# Mutating a minibinder against a Rhizobium Immunity protein 35 domain

The target is an Immunity protein 35 domain-containing protein from Rhizobium, and the sequence used here may be just one domain of it. The binding site spans strands, neighboring loops and flanking helices.

Target sequence: MNTTKKLITLREAREIAISEAKGIIGEFLPKSGIGSILEDEYVENEDCWIFFRNRQTNIPVPNRTIVAHWAFAVSRSGEYLTVPDNYGDAKAIAVQLRRLSAYYKSHDFP

The starting design is a 67-residue minibinder: QKYTVKTKELKVPKGSTIKELEELMFDIMLKHGFNLIGPPEYSEDSVTFKLVNKKKKKIDIYILKFQ

Co-folded model of the target and the binder:
């Protein structure tokens, strides 16, 4: 394992999130050819970014009343994590970012 | 390289919202270093989350059953 940390850029983080998002929500994109799987808008703190699905996508749930939504976190060192989607909820996002920071700091991430 | 696969069943309150279940699973994911594989699988009486820890070569499948 490489113990030397290398910080990534926003562009690199977004590319990671796009790649991982395809595995989670790619099949639910509208057939009409949506350009981007992620919104341009994101949130961040000192340890990570969180990217949000294109709001035109919804994950269908076989029981007819529940729609599951996920968001896509990437640490400053490039570690990906699927997280709950709190788009538009600033308080929930702040809590989520704090929990992600605690996670990344405690794991001495690569 | 060989993954260990385990299935775990949890009972959850019938009135639980999907958001509450996602937050519960997120707590478990953070505690144990798991990440979600693909979308959760939803049925009328359960939700299934497939989780992976690539470092430990573990796959845990959580089936959350509504009581």

All structures and outcomes here come from computational prediction, so real binding may differ. Each variant mutates the best binder so far, called the current lead, and is compared with it.

## Val5 to Ile, Glu22 to Ala, Phe49 to Glu

Versus the starting design, this variant is predicted to bind about equally well. Ala22 keeps its contact with target Trp70 but loses Ala68, while Glu49 only grazes the tryptophan that Phe49 rested against. Position 5 makes no steady contact. New packing elsewhere, including binder Met25 on target Trp70, may offset the losses. The starting design remains the lead.

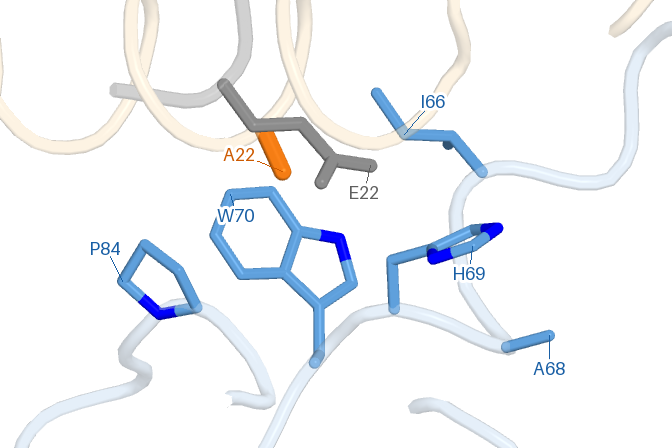
Glu22 to Ala beside target Ala68 and Trp70, with the old side chain gray, the new one orange and target residues blue. The close-ups each come from a single predicted structure, whose polar contacts are dashed; only those that persist from model to model count as bonds in the text.

## Gly15 to Asn, Phe26 to Trp, Asn35 to Pro

When binding is modelled, these mutations hurt it, and the lead stays. Trp26 keeps the phenylalanine's partners and adds target Gln96, and position 15 stays out of contact. Pro35, however, loses the hydrogen bonds that Asn35 makes to target Tyr80 and Thr82. Proline cannot donate a hydrogen bond, making it a plausible, though unproven, cause.

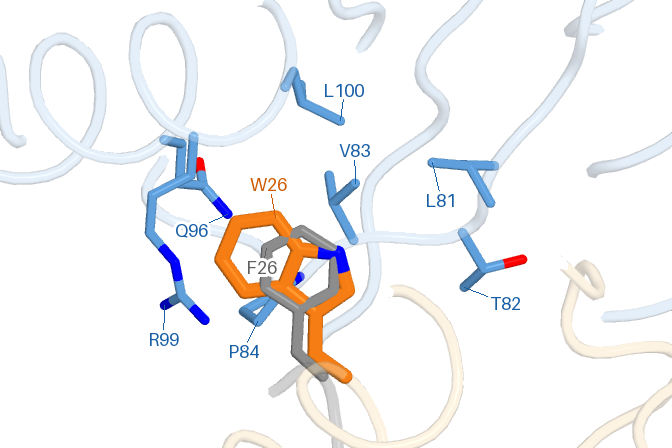
Phe26 to Trp among target Val83, Pro84, Gln96, Arg99 and Leu100.

## Glu23 to Leu, Phe26 to Leu

Owing to these two leucines, the predicted complex weakens greatly, and both are dropped. No reliable binding arrangement emerges, so only the old contacts offer clues. Binder Glu23 forms a salt bridge with target Arg99, and binder Phe26 nestles against target Val83, Pro84, Arg99 and Leu100. Losing both the charge and the ring probably undermines this patch.

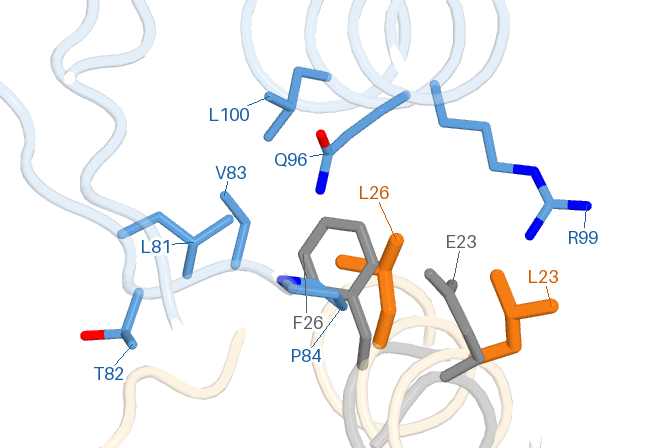
Glu23 to Leu and Phe26 to Leu near target Pro84, Arg99 and Leu100.

## Glu22 to Asn

Versus the current lead, the Asn22 variant is predicted to be the stronger binder, and it takes over. Asn22 still lies against target Trp70 but trades contact with Ala68 for a hydrogen bond to the target's His69 backbone. A shorter, neutral amide may suit this spot because it can donate hydrogen bonds and carries no charge to bury.

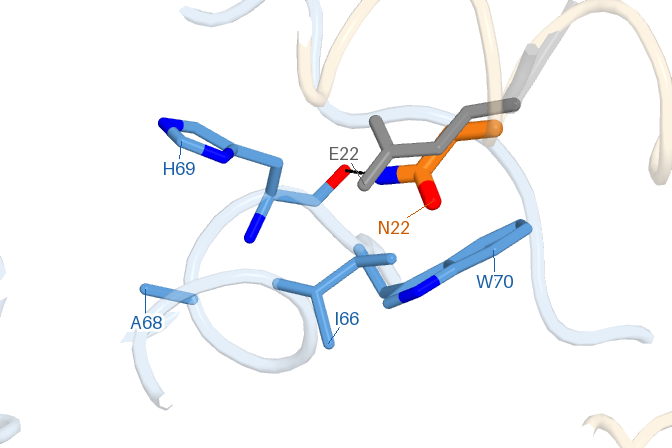
Glu22 to Asn beside target Ala68, His69 and Trp70.

## Leu30 to Ala, Phe49 to Leu

Evaluated together, these mutations badly hurt predicted binding and are discarded. In the lead, Leu30 touches target Arg99 and Tyr103, while Phe49 touches target Ile66 and Trp70. The variant cannot be placed with confidence, perhaps because it trims two hydrophobic contacts at once.

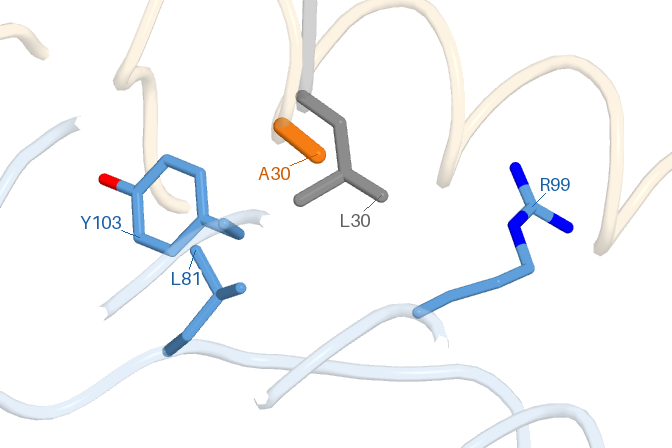
Leu30 to Ala near target Leu81, Arg99 and Tyr103.

## Asn35 to Leu

With this single mutation, the modelled complex weakens sharply, so Asn35 stays. The asparagine hydrogen-bonds to the backbone of target Tyr80 and Thr82, and also to the threonine itself. Leucine is similar in size but manages only a contact with target Leu81. This target strand appears to need a polar partner.

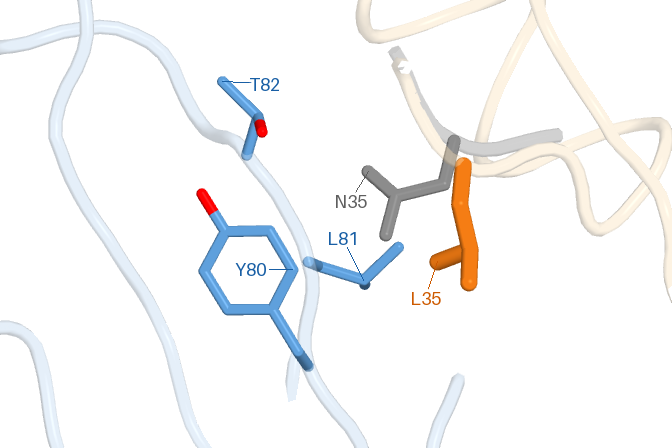
Asn35 to Leu alongside target Tyr80, Leu81 and Thr82.

## Gly33 to Leu, Pro39 to Trp, Lys55 to Tyr

Compared with the current lead, this variant is expected to bind more strongly, and it becomes the new lead. Where Gly33 only brushes target Tyr103, Leu33 meets Tyr103, His107 and Phe109. Pro39 touches target Phe28 and Val67, whereas Trp39 spreads across Ile25, Phe28, Ile59 and Trp70. Tyr55 replaces an unengaged lysine, hydrogen-bonding to target Glu79 and leaning on Phe109 and Pro110.

The binder also shifts on the target. Covering more hydrophobic surface probably helps, but no single mutation can take the credit.

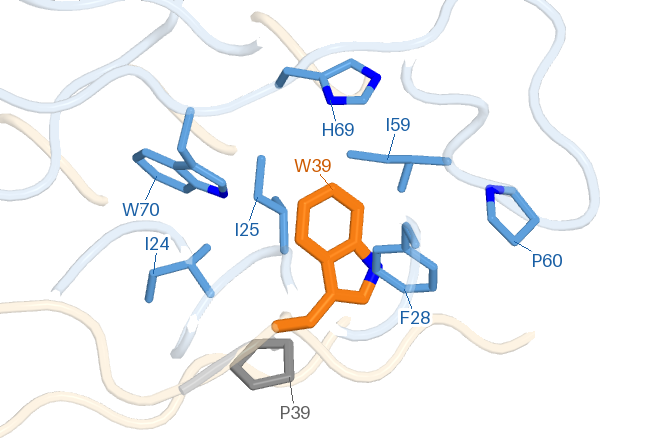
Pro39 to Trp among target Ile25, Phe28, Ile59 and Trp70.

## Phe26 to Ser

Modelled on its own, this mutation severely hurts binding and is not kept. The binder no longer finds a dependable placement. Small, polar serine presumably cannot replace a ring that covers target Val83, Pro84 and Arg99.

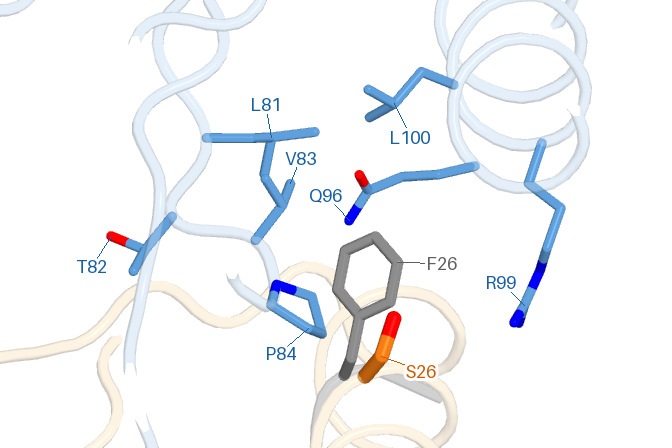
Phe26 to Ser facing target Val83, Pro84 and Arg99.

## Leu33 to Tyr, Trp39 to Ser, Tyr55 to Lys

These mutations weaken the predicted complex, leaving the lead unchanged. Tyr33 holds target Tyr103 and His107 but loses Phe109. Ser39 swaps broad packing for a hydrogen bond to the backbone of target Ile24, and Lys55 has no steady partner. The new bond seems too little to repay the lost packing.

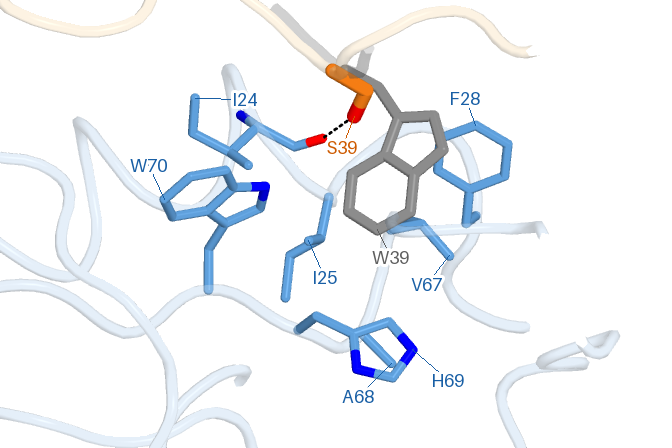
Trp39 to Ser near target Ile24, Ile25, Phe28 and Trp70.

## Phe26 to Ala, Leu33 to His, Phe49 to Ala

Versus the current lead, this variant is predicted to be a far weaker binder and is set aside. Ala26 reaches only target Pro84, and Ala49 loses target Trp70. His33 keeps the leucine's partners and adds hydrogen bonds to target Tyr103 and His107, so the missing phenyl rings are the likelier problem.

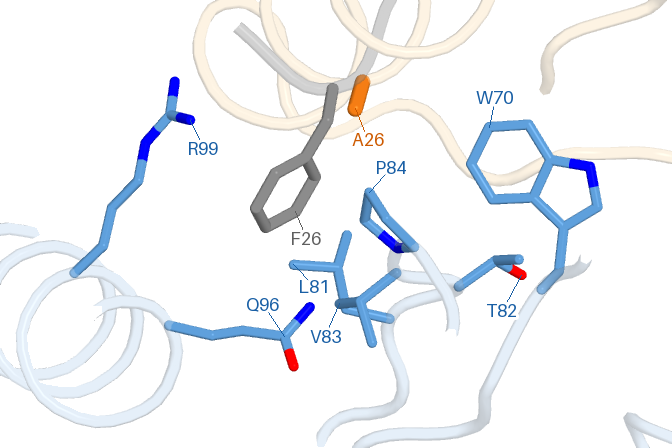
Phe26 to Ala facing target Val83, Pro84 and Arg99.

## Pro40 to Asn, Tyr55 to Asn

In the computed evaluation, this pair hurts binding greatly, and neither mutation is kept. Position 40 trades a glancing touch on target Trp70 for packing on Ile66, while Asn55 loses target Glu79, Phe109 and Pro110. The binder shifts, and its Leu33 and Trp39 shed contacts too. Losing Tyr55 may loosen the wider interface, though removing a rigid proline could also contribute.

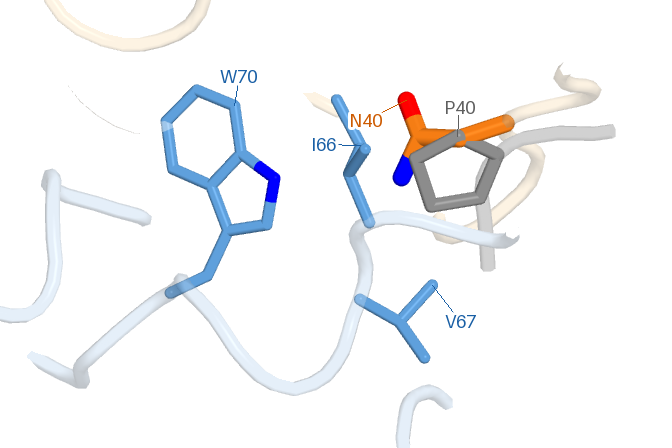
Pro40 to Asn near target Ile66, Val67 and Trp70.

## Asn22 to Phe

Owing to Phe22, the predicted complex weakens greatly, so Asn22 stays. In the current lead, the asparagine's only steady partner is target Trp70, and the ring adds Ile66, His69, Val83 and Pro84. But the binder moves, and its Phe26, Leu33 and Asn35 lose packing on target Arg99, Phe109 and Tyr80, respectively. Extra bulk here apparently disturbs more valuable contacts elsewhere.

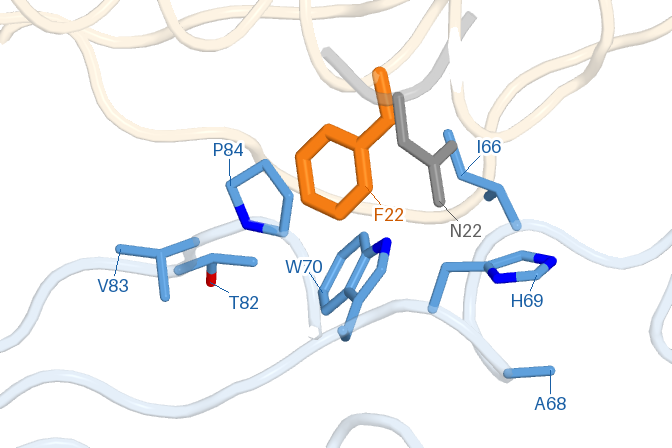
Asn22 to Phe among target Ile66, His69, Trp70, Val83 and Pro84.

## Asn22 to Ala, Phe26 to Trp, Phe66 to Tyr

Against the current lead, this variant is expected to bind much more weakly and is dropped. Ala22 keeps target Trp70 and adds Ile66, Trp26 adds target Gln96 and Leu100, and binder position 66 loses a faint touch on target Arg64. Elsewhere, binder Tyr42 leaves target Pro62, and binder Tyr55 loses its hydrogen bond to target Glu79. These contacts do not readily explain so large a decline.

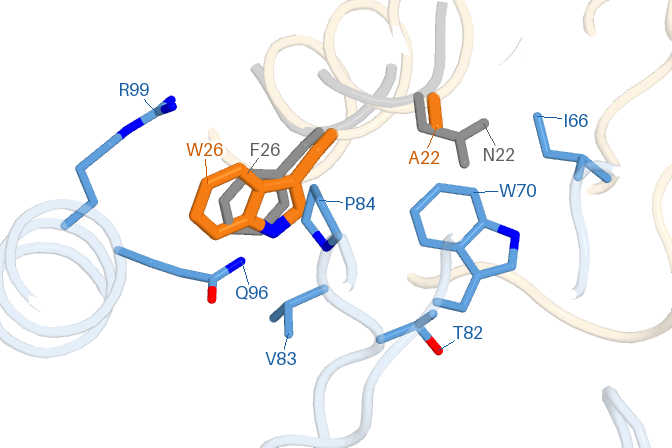
Phe26 to Trp and Asn22 to Ala near target Ile66, Trp70, Pro84 and Gln96.

## Asn22 to Tyr, Tyr55 to Thr

Modelling shows this pair hurting binding severely, and the lead holds. There is no trustworthy arrangement to inspect. The variant does combine two features of earlier setbacks: a large ring at position 22, beside target Trp70, and loss of the tyrosine that reaches target Glu79, Phe109 and Pro110.

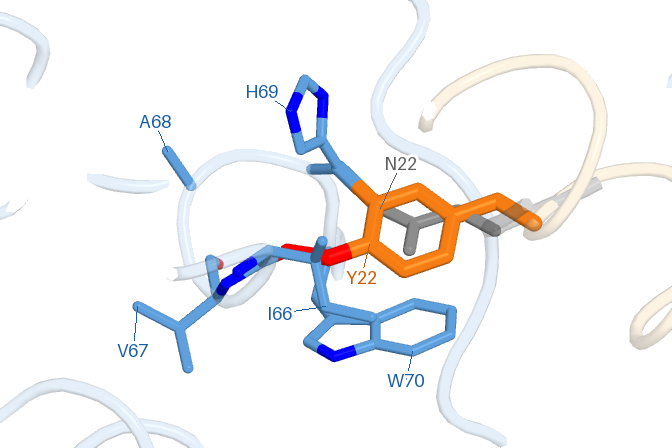
Asn22 to Tyr beside target Ile66, His69 and Trp70.

## Met29 to Ile, Leu30 to Gln, Trp39 to Tyr

With these mutations, the computed complex becomes far weaker, and none is carried forward. In the lead, Met29 touches target Thr82, Leu30 touches target Tyr103, and Trp39 covers the patch around target Phe28. The variant's placement is uncertain. Branching at 29, polarity at 30 or the smaller ring at 39 could each spoil the fit.

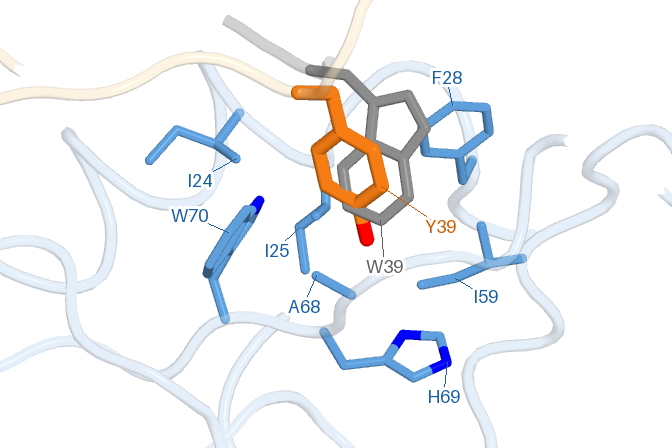
Trp39 to Tyr among target Ile25, Phe28, Ile59 and Trp70.

## Ile18 to Phe, Asp45 to Glu

Versus the current lead, this variant is predicted to be the stronger binder, and both mutations are kept. The local contacts do not explain why. Ile18 rests on target Val61, Arg64 and Ala68, whereas Phe18 merely skims target Ile66 and Ala68, and position 45 remains unengaged. The benefit may be indirect, as binder Leu36 gains packing on target Ile24, and target Trp70 gains packing from binder Pro40 and a hydrogen bond from binder Tyr42.

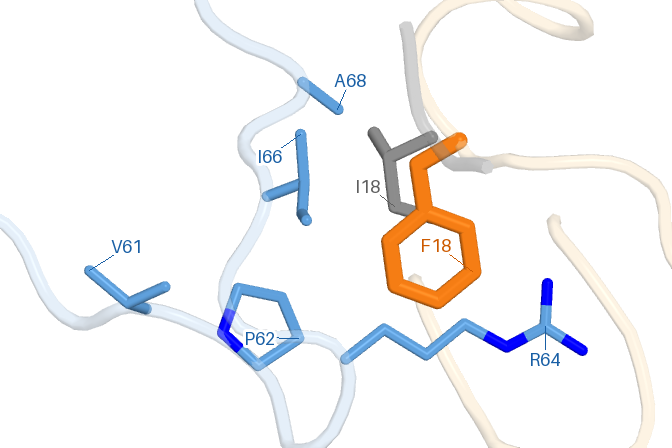
Ile18 to Phe near target Val61, Arg64, Ile66 and Ala68.

## Glu23 to Thr, Leu30 to Ala, Glu44 to Lys

Evaluated as a set, these mutations greatly hurt predicted binding and are rejected. No convincing complex forms in the model. Thr23 cannot keep the salt bridge to target Arg99, Ala30 shortens a side chain lying on target Arg99 and Tyr103, and Lys44 replaces a hydrogen-bond partner of target Asn63. Any of these could contribute.

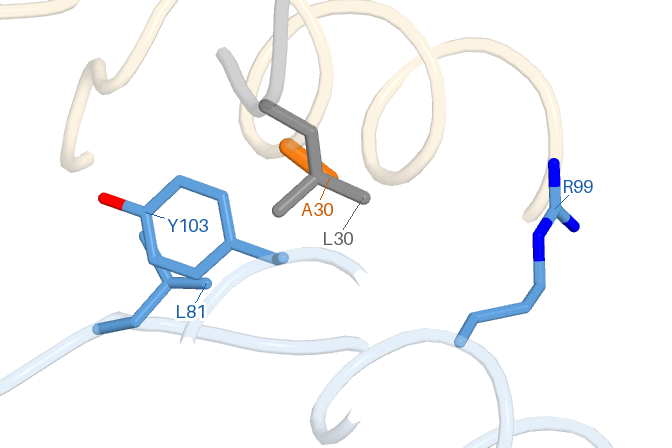
Leu30 to Ala beside target Leu81, Arg99 and Tyr103.

## The final design

The best design carries Ile18 to Phe, Glu22 to Asn, Gly33 to Leu, Pro39 to Trp, Asp45 to Glu and Lys55 to Tyr. It is predicted to bind far better than the starting design, with a confidently modelled interface.

Final sequence: QKYTVKTKELKVPKGSTFKELNELMFDIMLKHLFNLIGWPEYSEESVTFKLVNKYKKKIDIYILKFQ

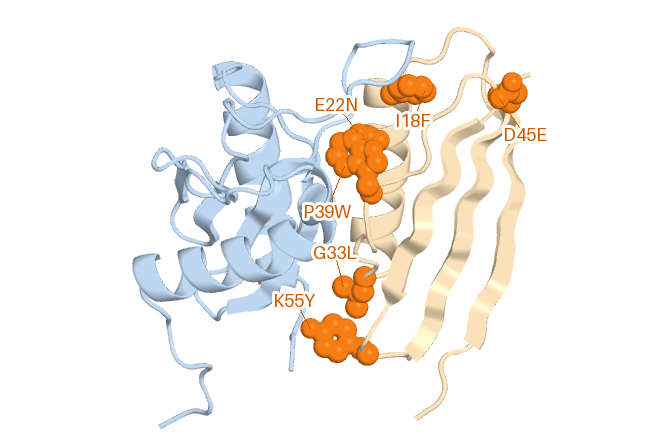
The final complex, with the target pale blue, the binder pale orange and side chains that differ from the start as orange spheres.

## What this target wants from a binder

Single mutations give the clearest guidance. The predictions favor phenylalanine at binder position 26, against target Val83, Pro84 and Arg99, and asparagine at 35 to hydrogen-bond with target Tyr80 and Thr82. At 22, beside target Trp70, they favor compact, neutral asparagine.

Combined mutations suggest keeping binder Leu30 and Leu33 against target Tyr103, binder Trp39 on the hydrophobic patch around target Phe28, and binder Tyr55 by target Glu79 and Phe109. Acidic side chains at binder positions 23 and 27 pair with target Arg99, although position 27 is never varied.

The predictions argue against shrinking position 26, putting a large ring at 22 or removing the amide at 35. Tryptophan at 26 also appears only in variants that fare worse, so extra local contacts are best weighed against what the rest of the interface loses.